# Mutating an antibody Fv against Rickettsia bellii FabZ

The target is the 3-hydroxyacyl-[acyl-carrier-protein] dehydratase FabZ of Rickettsia bellii: MTIDITEIMDLIPHRYPFLLVDKVVEIDPNKSITGIKNVTVNEPQFTGHFPARPVMPGVLMVEAMTQLAAILVAKSLGSTKNKEVFLMAIENSKFRKVVQPGDTMHIHATIDQQRANVWKFSSTVKVDGEMAAESKFTAMIKDKS

The starting binder is an antibody Fv: VH: QVQLQQSDAELVKPGASVKISCKASGYALNIYQVHWVKQKPEQGLEWIGYILQMFDIIKYNEKFKGKATLTADKSSSTAYMQLNSLTSEDSAVYFCKMKSFGYWGQGTTLTVSS VL: DIVMTQSQKFMSTSLGNRVSVTCKASQNINVYVAWFQQKPGQSPKTLIYSADTRASGVPDRFTGSGSGTDFTLTINNVQSEDLAEYFCQQDSSHPDTFGGGTKLEIK

Co-folded model of the target and the binder:
Amino acid sequence: MTIDITEIMDLIPHRYPFLLVDKVVEIDPNKSITGIKNVTVNEPQFTGHFPARPVMPGVLMVEAMTQLAAILVAKSLGSTKNKEVFLMAIENSKFRKVVQPGDTMHIHATIDQQRANVWKFSSTVKVDGEMAAESKFTAMIKDKS
Amino acid sequence: QVQLQQSDAELVKPGASVKISCKASGYALNIYQVHWVKQKPEQGLEWIGYILQMFDIIKYNEKFKGKATLTADKSSSTAYMQLNSLTSEDSAVYFCKMKSFGYWGQGTTLTVSS
Amino acid sequence: DIVMTQSQKFMSTSLGNRVSVTCKASQNINVYVAWFQQKPGQSPKTLIYSADTRASGVPDRFTGSGSGTDFTLTINNVQSEDLAEYFCQQDSSHPDTFGGGTKLEIK
Repeated sequence: MTIDITEIMDLIPHRYPFLLVDKVVEIDPNKSITGIKNVTVNEPQFTGHFPARPVMPGVLMVEAMTQLAAILVAKSLGSTKNKEVFLMAIENSKFRKVVQPGDTMHIHATIDQQRANVWKFSSTVKVDGEMAAESKFTAMIKDKS
Repeated sequence: QVQLQQSDAELVKPGASVKISCKASGYALNIYQVHWVKQKPEQGLEWIGYILQMFDIIKYNEKFKGKATLTADKSSSTAYMQLNSLTSEDSAVYFCKMKSFGYWGQGTTLTVSS
Repeated sequence: DIVMTQSQKFMSTSLGNRVSVTCKASQNINVYVAWFQQKPGQSPKTLIYSADTRASGVPDRFTGSGSGTDFTLTINNVQSEDLAEYFCQQDSSHPDTFGGGTKLEIK
């Protein structure tokens, strides 16, 4: 139902400073997932983006979306211990609101298509109830050799 | 502890509409899927659909499209299901249920009687 | 739609016994089965989700097992309070669907 950070770390390999998803709020296996990323001033990207004004980079918002989708894949398959996830494409990304320290990113990802080992997603980020970002992306899931 | 409180039992005439509420204490409902389920005696449980208000997502069982309308109040922890064009076949106990945590409301009995 | 079949509508047992309630899906649903307990006059209570994971506060004498199409709820050391109807539900594919239920009676 909900998934905390310790279980997230068991489901995907990402770690500090690149692990972005803080919590899964709700999961509907084979369909969709909702999660949270709290944006805080002490995150390493803010030393350079930007020194005078901290702004969450759009590409890291997409990264958070893809990490959440990877959790959905892991739960939908039951396990991905013997699998590798490759990001194949990012499409139609739009950034509609500046996101900054103090904001909470509410992230929703949906499986649009799954054919064989290729999975297509749509994802949105909302901050304070407003659309902040959206993207579509494609991942390939392969067995480890 | 989260408790889902549903509105009181309804006795209505055929052709009317009814709006059943489901209010959470302790959590905002708008970030969770709120599911609705119909139970008739001897006929078991039927899934009606869900609403995920924050992302403007509503899913319906095709059987209930046009019969049920799911909404939620953005400023409160309350979800609603409206049932339209009521017939005796709509007489049942209706439950709201959070996908997360597995909590069920106490049920709302609807009786459609001429 | 995925049909969930509970082939036994009634089961009867004695205190302390072990019973198994079965549920069969019309297609592969991996582990996406939940089990519910409904006591007379009450709303359902979630016992098991994801085929084998107990919900918070559920006694460990309730266990779930299975994957694919065949699923089992096992109640060990049956207690008098286990008098209820038990339902399976799939949430692998919309519309979500329920089994017809199994009523457990305790002699």

The site on FabZ centres on the strands and loop from Val25 to Thr34. Around them lie strand residues His106 to His108, Thr124 and Lys126, helical Ser76, and the N-terminal Met1 and Thr2.

Binder residues carry H: (heavy chain) or L: (light chain), and target residues have no prefix. Numbering is sequential along each chain. All structures and all effects on binding are computed, not measured.

## Step 1: H:Ile31 to Trp, H:Asp56 to Pro, H:Ile57 to Val, L:Asp91 to Leu

H:Ile31 rests against Val25 and H:Ile57 against His108. H:Asp56 forms a salt bridge with Lys126, and the L:Asp91 backbone hydrogen-bonds to Lys31. What is the predicted consequence for binding?

Decline. It is large, and the variant cannot be placed reliably. Losing the salt bridge may contribute, but the mutations' effects cannot be separated.

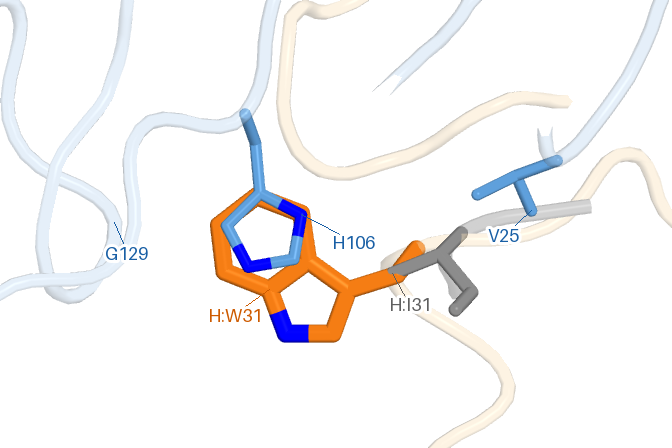
H:Ile31 to Trp near Val25 and His106, with the old side chain gray, the new one orange and target residues blue. These views use one predicted model apiece and draw its polar contacts as dashes; the text goes by what most predictions agree on, which may be fewer bonds.

## Step 2: H:Leu52 to His

In the starting design, H:Leu52 only grazes Thr34 and His108. Which way does predicted binding move with histidine?

Sharply downward. No dependable pose emerges, so contacts cannot explain why this lightly engaged position is so sensitive.

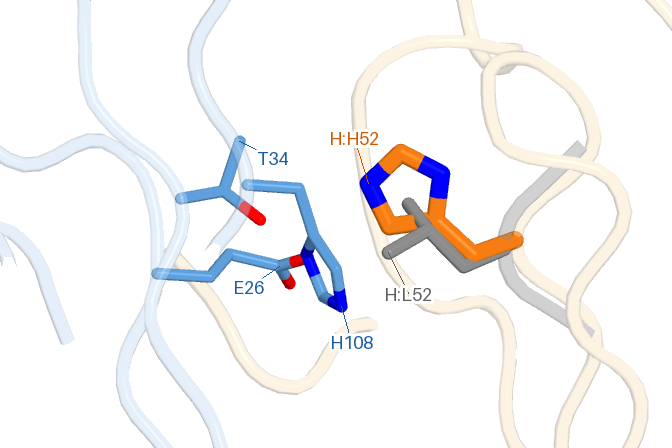
H:Leu52 to His beside Glu26, Thr34 and His108.

## Step 3: H:Leu52 to Tyr

Does replacing the same leucine, at the edge of Thr34 and His108, with tyrosine make the binder stick better?

No, predicted binding is worse. Tyrosine lies against Glu26 and Thr34 and hydrogen-bonds to the latter, but H:Lys99 stops packing against Asp28 and the H:Ser100 backbone loses its bond to Glu26. The bulky ring may gain its contacts at CDR-H3's expense.

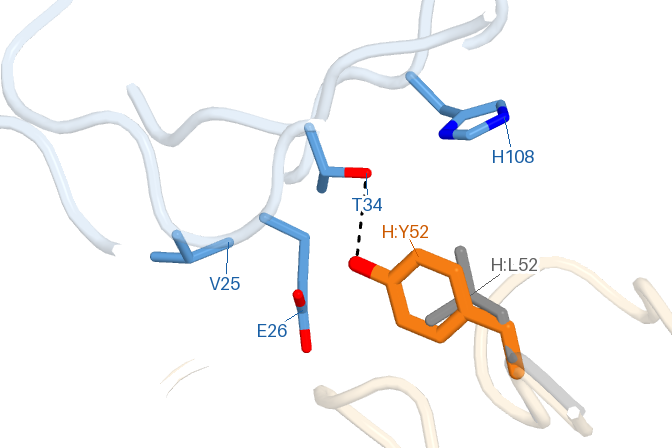
H:Leu52 to Tyr among Val25, Glu26, Thr34 and His108.

## Step 4: H:Tyr32 to Lys, H:Phe55 to Val, H:Ser100 to Leu, L:His94 to Glu

H:Tyr32 covers Val25 and Glu26, and H:Ser100 hydrogen-bonds to both. H:Phe55 nestles among Thr34, His106, Ile107, His108 and Lys126, while L:His94 touches Lys31. What word describes the expected effect on binding?

Decline, and a steep one, with no trustworthy pose. Valine probably cannot fill the phenylalanine's space, though any of these mutations could contribute.

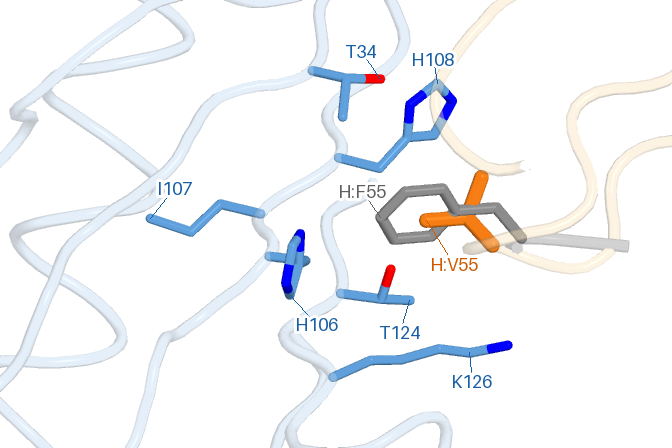
H:Phe55 to Val with Thr34, His106, His108 and Lys126.

## Step 5: H:Ile31 to Thr, H:Tyr32 to Ile, L:Asp91 to Glu, L:Ser92 to Trp

H:Ile31 and H:Tyr32 both contact Val25, the tyrosine also reaching Glu26. The L:Asp91 backbone bonds to Lys31, and L:Ser92 skims Pro29 to Lys31. Where does modelled binding go?

Downward. L:Glu91 keeps the backbone bond, L:Trp92 meets Asn30 and H:Ile32 retains Glu26, but neither new heavy-chain residue sits firmly on Val25. That lost hydrophobic contact is a plausible cause.

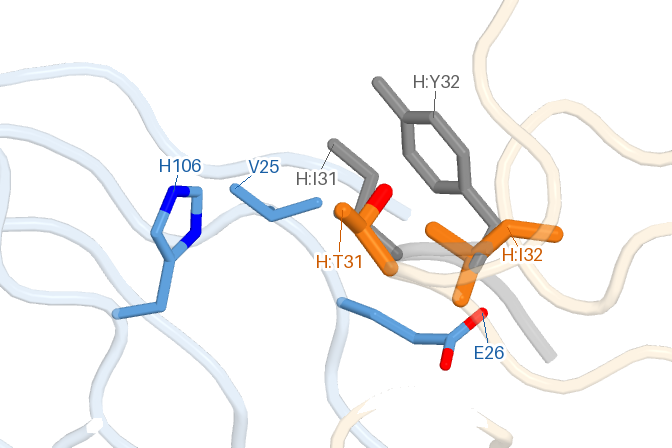
H:Tyr32 to Ile and H:Ile31 to Thr near Val25, Glu26 and His106.

## Step 6: L:Tyr32 to His

L:Tyr32 leans on Pro29 and Ser76 and hydrogen-bonds to the backbones of Lys75 and Ser76. Would histidine give a better grip?

Yes, predicted binding improves greatly, and this becomes the best design so far. Histidine keeps those contacts except the Lys75 bond. Nearby, L:Asn30 bonds to the Leu77 backbone, L:Asp91 meets Pro29, and the L:Ser92 backbone bonds to the target's Asn30. The smaller ring may let the light chain settle closer.

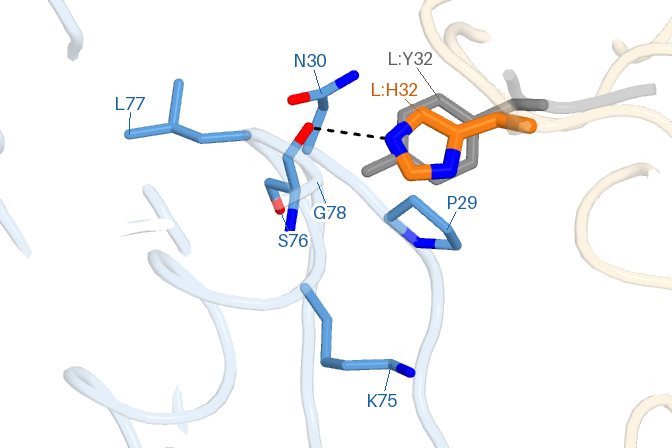
L:Tyr32 to His with the target's Pro29, Asn30 and Lys75 to Gly78.

## Step 7: H:Tyr32 to Ile, H:Met54 to Asp, H:Lys99 to Asn, L:Ser92 to Tyr

H:Tyr32 contacts Val25 and Glu26, and H:Met54 engages His106 and Lys126. H:Lys99 pairs with Asp28, and L:Ser92 hydrogen-bonds to Asn30. What happens to computed binding?

Decline. The drop is large and leaves the pose uncertain. Lost packing and an unpartnered Asp28 are both possible reasons.

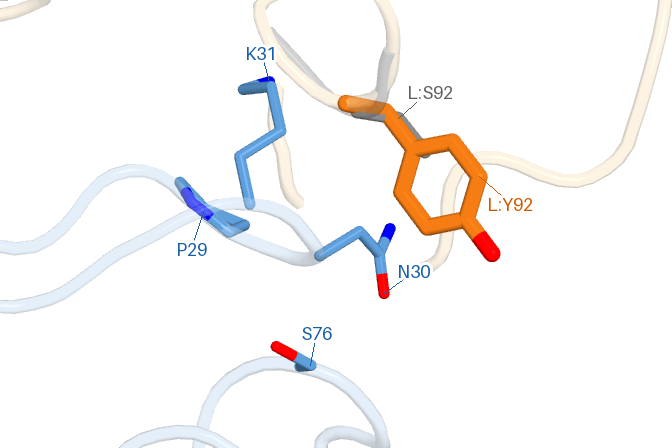
L:Ser92 to Tyr, overlaid on the earlier design's pose, near Pro29, Asn30 and Lys31.

## Step 8: H:Ser100 to Thr

H:Ser100 hydrogen-bonds to Glu26 and to the backbones of Met1 and Val25. In which direction does threonine shift predicted binding?

Neither; it stays about flat, and serine is retained. Threonine loses the Met1 bond but preserves those to Val25 and Glu26, probably because it also carries a hydroxyl.

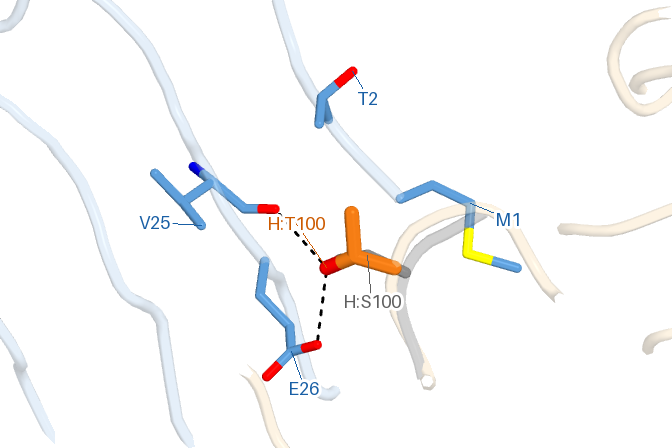
H:Ser100 to Thr beside Met1, Thr2, Val25 and Glu26.

## Step 9: H:Tyr32 to Glu

H:Tyr32 lies across Val25 and Glu26. Does glutamate help the binder hold on?

No, predicted binding is far worse, and no convincing complex forms in the model. The mutation likely sacrifices ring packing while bringing a negative charge up to Glu26.

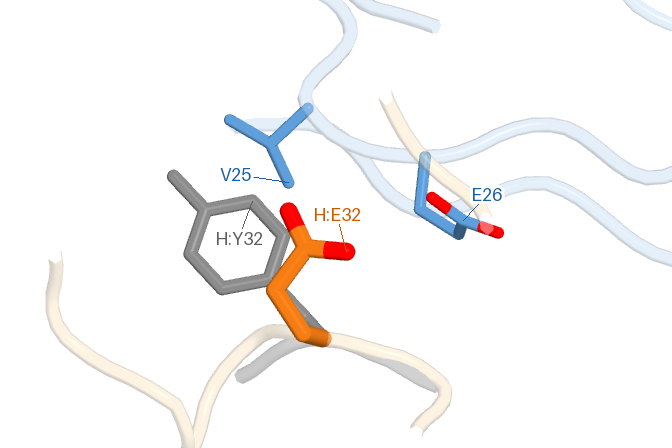
H:Tyr32 to Glu next to Val25 and Glu26.

## Step 10: L:Ser92 to Asn

L:Ser92 hydrogen-bonds to Asn30 through both backbone and side chain. Which word sums up the predicted effect of asparagine on binding?

Improvement. The mutation joins L:His32 in the best design so far. The Asn30 bonds persist, the asparagine's backbone also bonds to Lys31, and H:Ser100 gains packing against Glu26. The longer polar side chain may seat CDR-L3 more favorably.

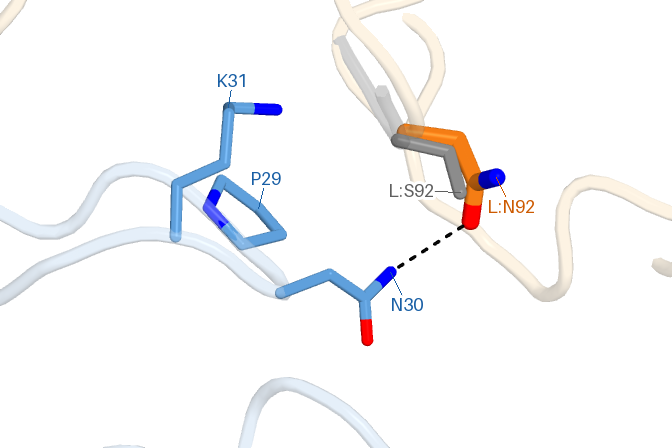
L:Ser92 to Asn alongside Pro29, Asn30 and Lys31.

## Step 11: H:Lys99 to Leu

H:Lys99 runs along Met1, Glu26 and Asp28, making a salt bridge with the last. Which way does expected binding move with leucine?

Far downward, with no reliable pose. Removing the positive charge presumably leaves Asp28 without a partner in an acidic neighborhood.

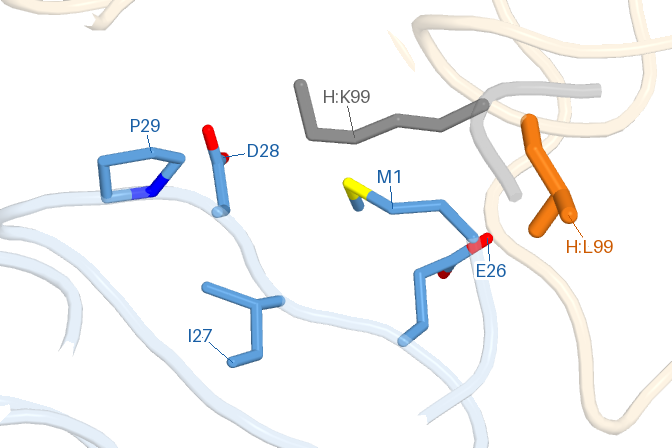
H:Lys99 to Leu, overlaid on the earlier design's pose, near Met1, Glu26 and Asp28.

## Step 12: H:Lys99 to Leu, H:Ser100 to Ala, L:Asp91 to Lys, L:His94 to Trp

H:Lys99 pairs with Asp28, and H:Ser100 bonds to Met1, Val25 and Glu26. L:Asp91 contacts Pro29 and Lys31 and sits near the like-charged Asp28, while L:His94 rests on Lys31. Does this combination stick better?

Yes, predicted binding improves, and all four mutations enter the best design so far. L:Lys91 now forms the salt bridge with Asp28, while H:Leu99 packs against Glu26 and Asp28. H:Ala100 keeps its backbone bonds to Met1 and Glu26. L:Trp94 lies against Lys31, which regains a salt bridge with L:Asp96. Some contacts go: H:Ile57 with His108, L:Asn30 with Leu77, and the L:Asn92 bond to Lys31.

Since H:Leu99 alone fares badly, the likely explanation is that L:Lys91 takes over the charge pairing and also removes a repulsion. Its contribution is not isolated, however.

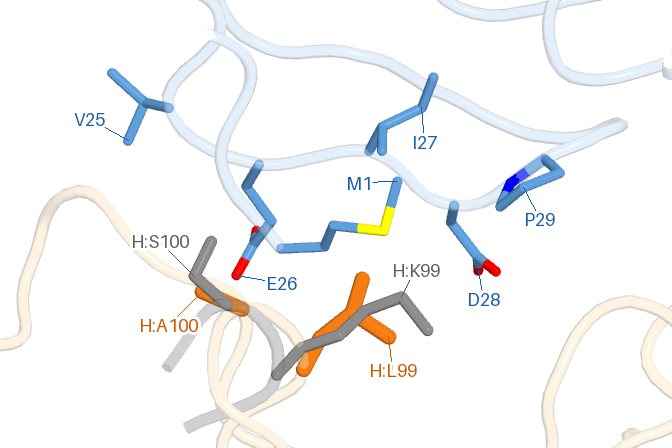
H:Lys99 to Leu and H:Ser100 to Ala with Met1, Val25, Glu26 and Asp28.

## Step 13: H:Asp56 to Trp

H:Asp56 makes a salt bridge with Lys126. What does the model predict for binding with tryptophan?

Decline. Tryptophan hardly contacts Lys126, so it apparently gives up the charge pair for little packing in return.

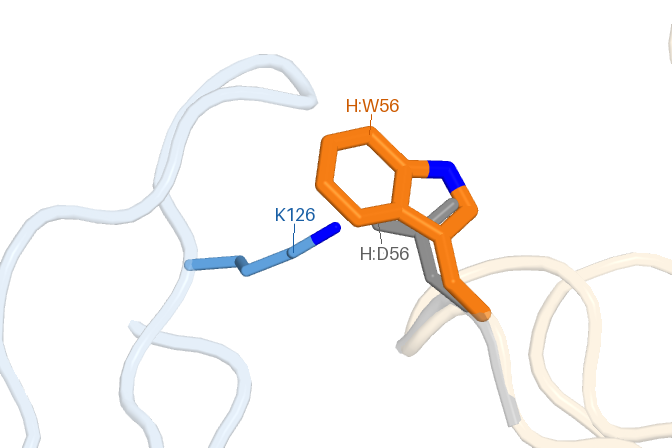
H:Asp56 to Trp beside Lys126.

## Step 14: H:Tyr32 to Asn, L:Tyr49 to Met, L:Lys91 to Asp, L:Ser93 to Ile

H:Tyr32 covers Val25 and Glu26, and the framework residue L:Tyr49 touches Met1. L:Lys91 pairs with Asp28, and L:Ser93 brushes Lys31. Where does computed binding head?

Steeply downward. H:Asn32 loses Val25, L:Met49 makes no steady contact, L:Asp91 puts a negative charge back near Asp28, and L:Ile93 remains peripheral. These changes seem to outweigh new contacts of H:Ile57 with His108 and L:Asn30 with Ser76.

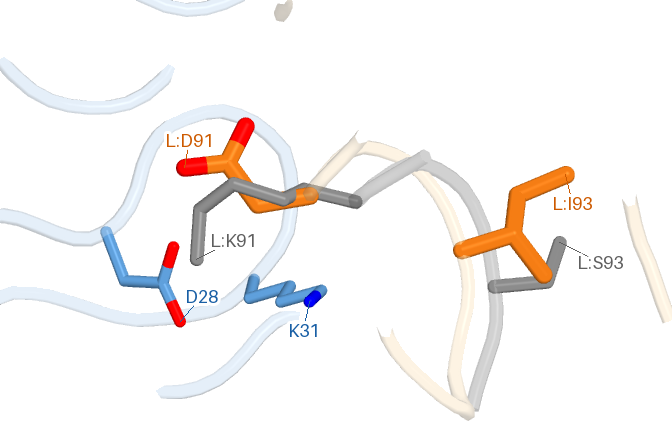
L:Lys91 to Asp and L:Ser93 to Ile near Asp28 and Lys31.

## Step 15: H:Leu99 to Trp

H:Leu99 sits against Glu26 and Asp28. Would tryptophan make the binder hold more tightly?

No, predicted binding is worse. Tryptophan keeps both contacts, reaches Met1 and hydrogen-bonds to the Ile27 backbone, while H:Ile57 regains His108. These added contacts do not explain the decline.

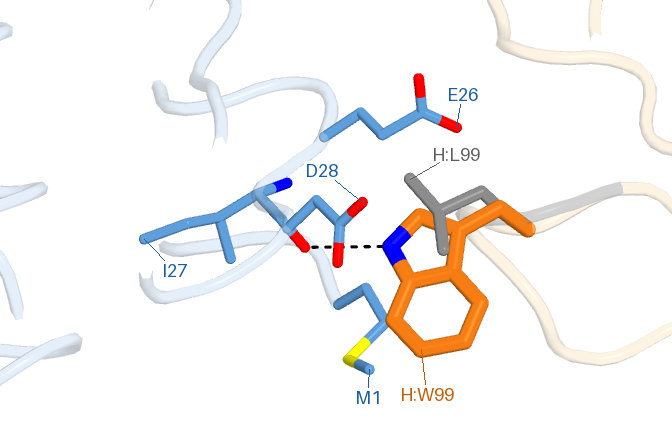
H:Leu99 to Trp among Met1, Glu26, Ile27 and Asp28.

## The resulting design

The best design overall comes from step 12 and is predicted to bind far better than the start, with a confidently modelled interface. It carries H:Leu99, H:Ala100, L:His32, L:Lys91, L:Asn92 and L:Trp94.

Its sequence is: VH: QVQLQQSDAELVKPGASVKISCKASGYALNIYQVHWVKQKPEQGLEWIGYILQMFDIIKYNEKFKGKATLTADKSSSTAYMQLNSLTSEDSAVYFCKMLAFGYWGQGTTLTVSS VL: DIVMTQSQKFMSTSLGNRVSVTCKASQNINVHVAWFQQKPGQSPKTLIYSADTRASGVPDRFTGSGSGTDFTLTINNVQSEDLAEYFCQQKNSWPDTFGGGTKLEIK

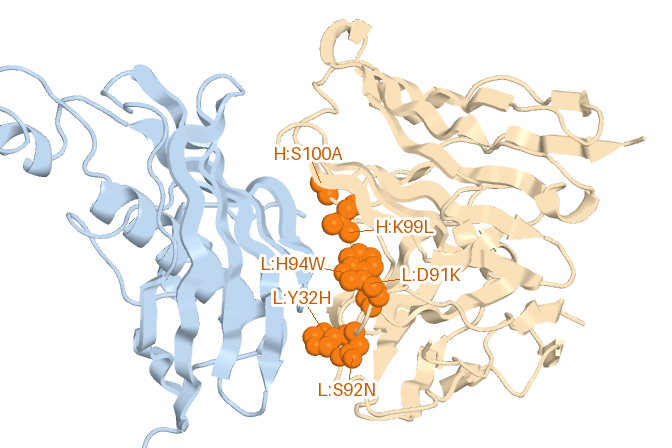
The whole final complex, with the target pale blue, the binder pale orange and side chains that differ from the start as orange spheres.

## What FabZ wants from a binder

The predictions favor a partner for each of the target's charges at Asp28, Lys31 and Lys126, supplied by L:Lys91, L:Asp96 and H:Asp56 respectively. Aromatic rings provide much of the packing: H:Tyr32 on Val25 and Glu26, H:Phe55 around His106 and His108, and L:Trp94 on Lys31.

Single mutations support a compact histidine at L:32, near Ser76, and a hydrogen-bonding asparagine at L:92, near the target's Asn30. Small residues suit H:100, whose backbone bonds to Glu26.

The predictions disfavor acidic side chains facing Glu26 or Asp28, uncovering Val25, and removing a salt bridge without replacing it. They also prefer leucine to histidine or tyrosine at H:52, and to tryptophan at H:99, even where the larger residue makes more contacts.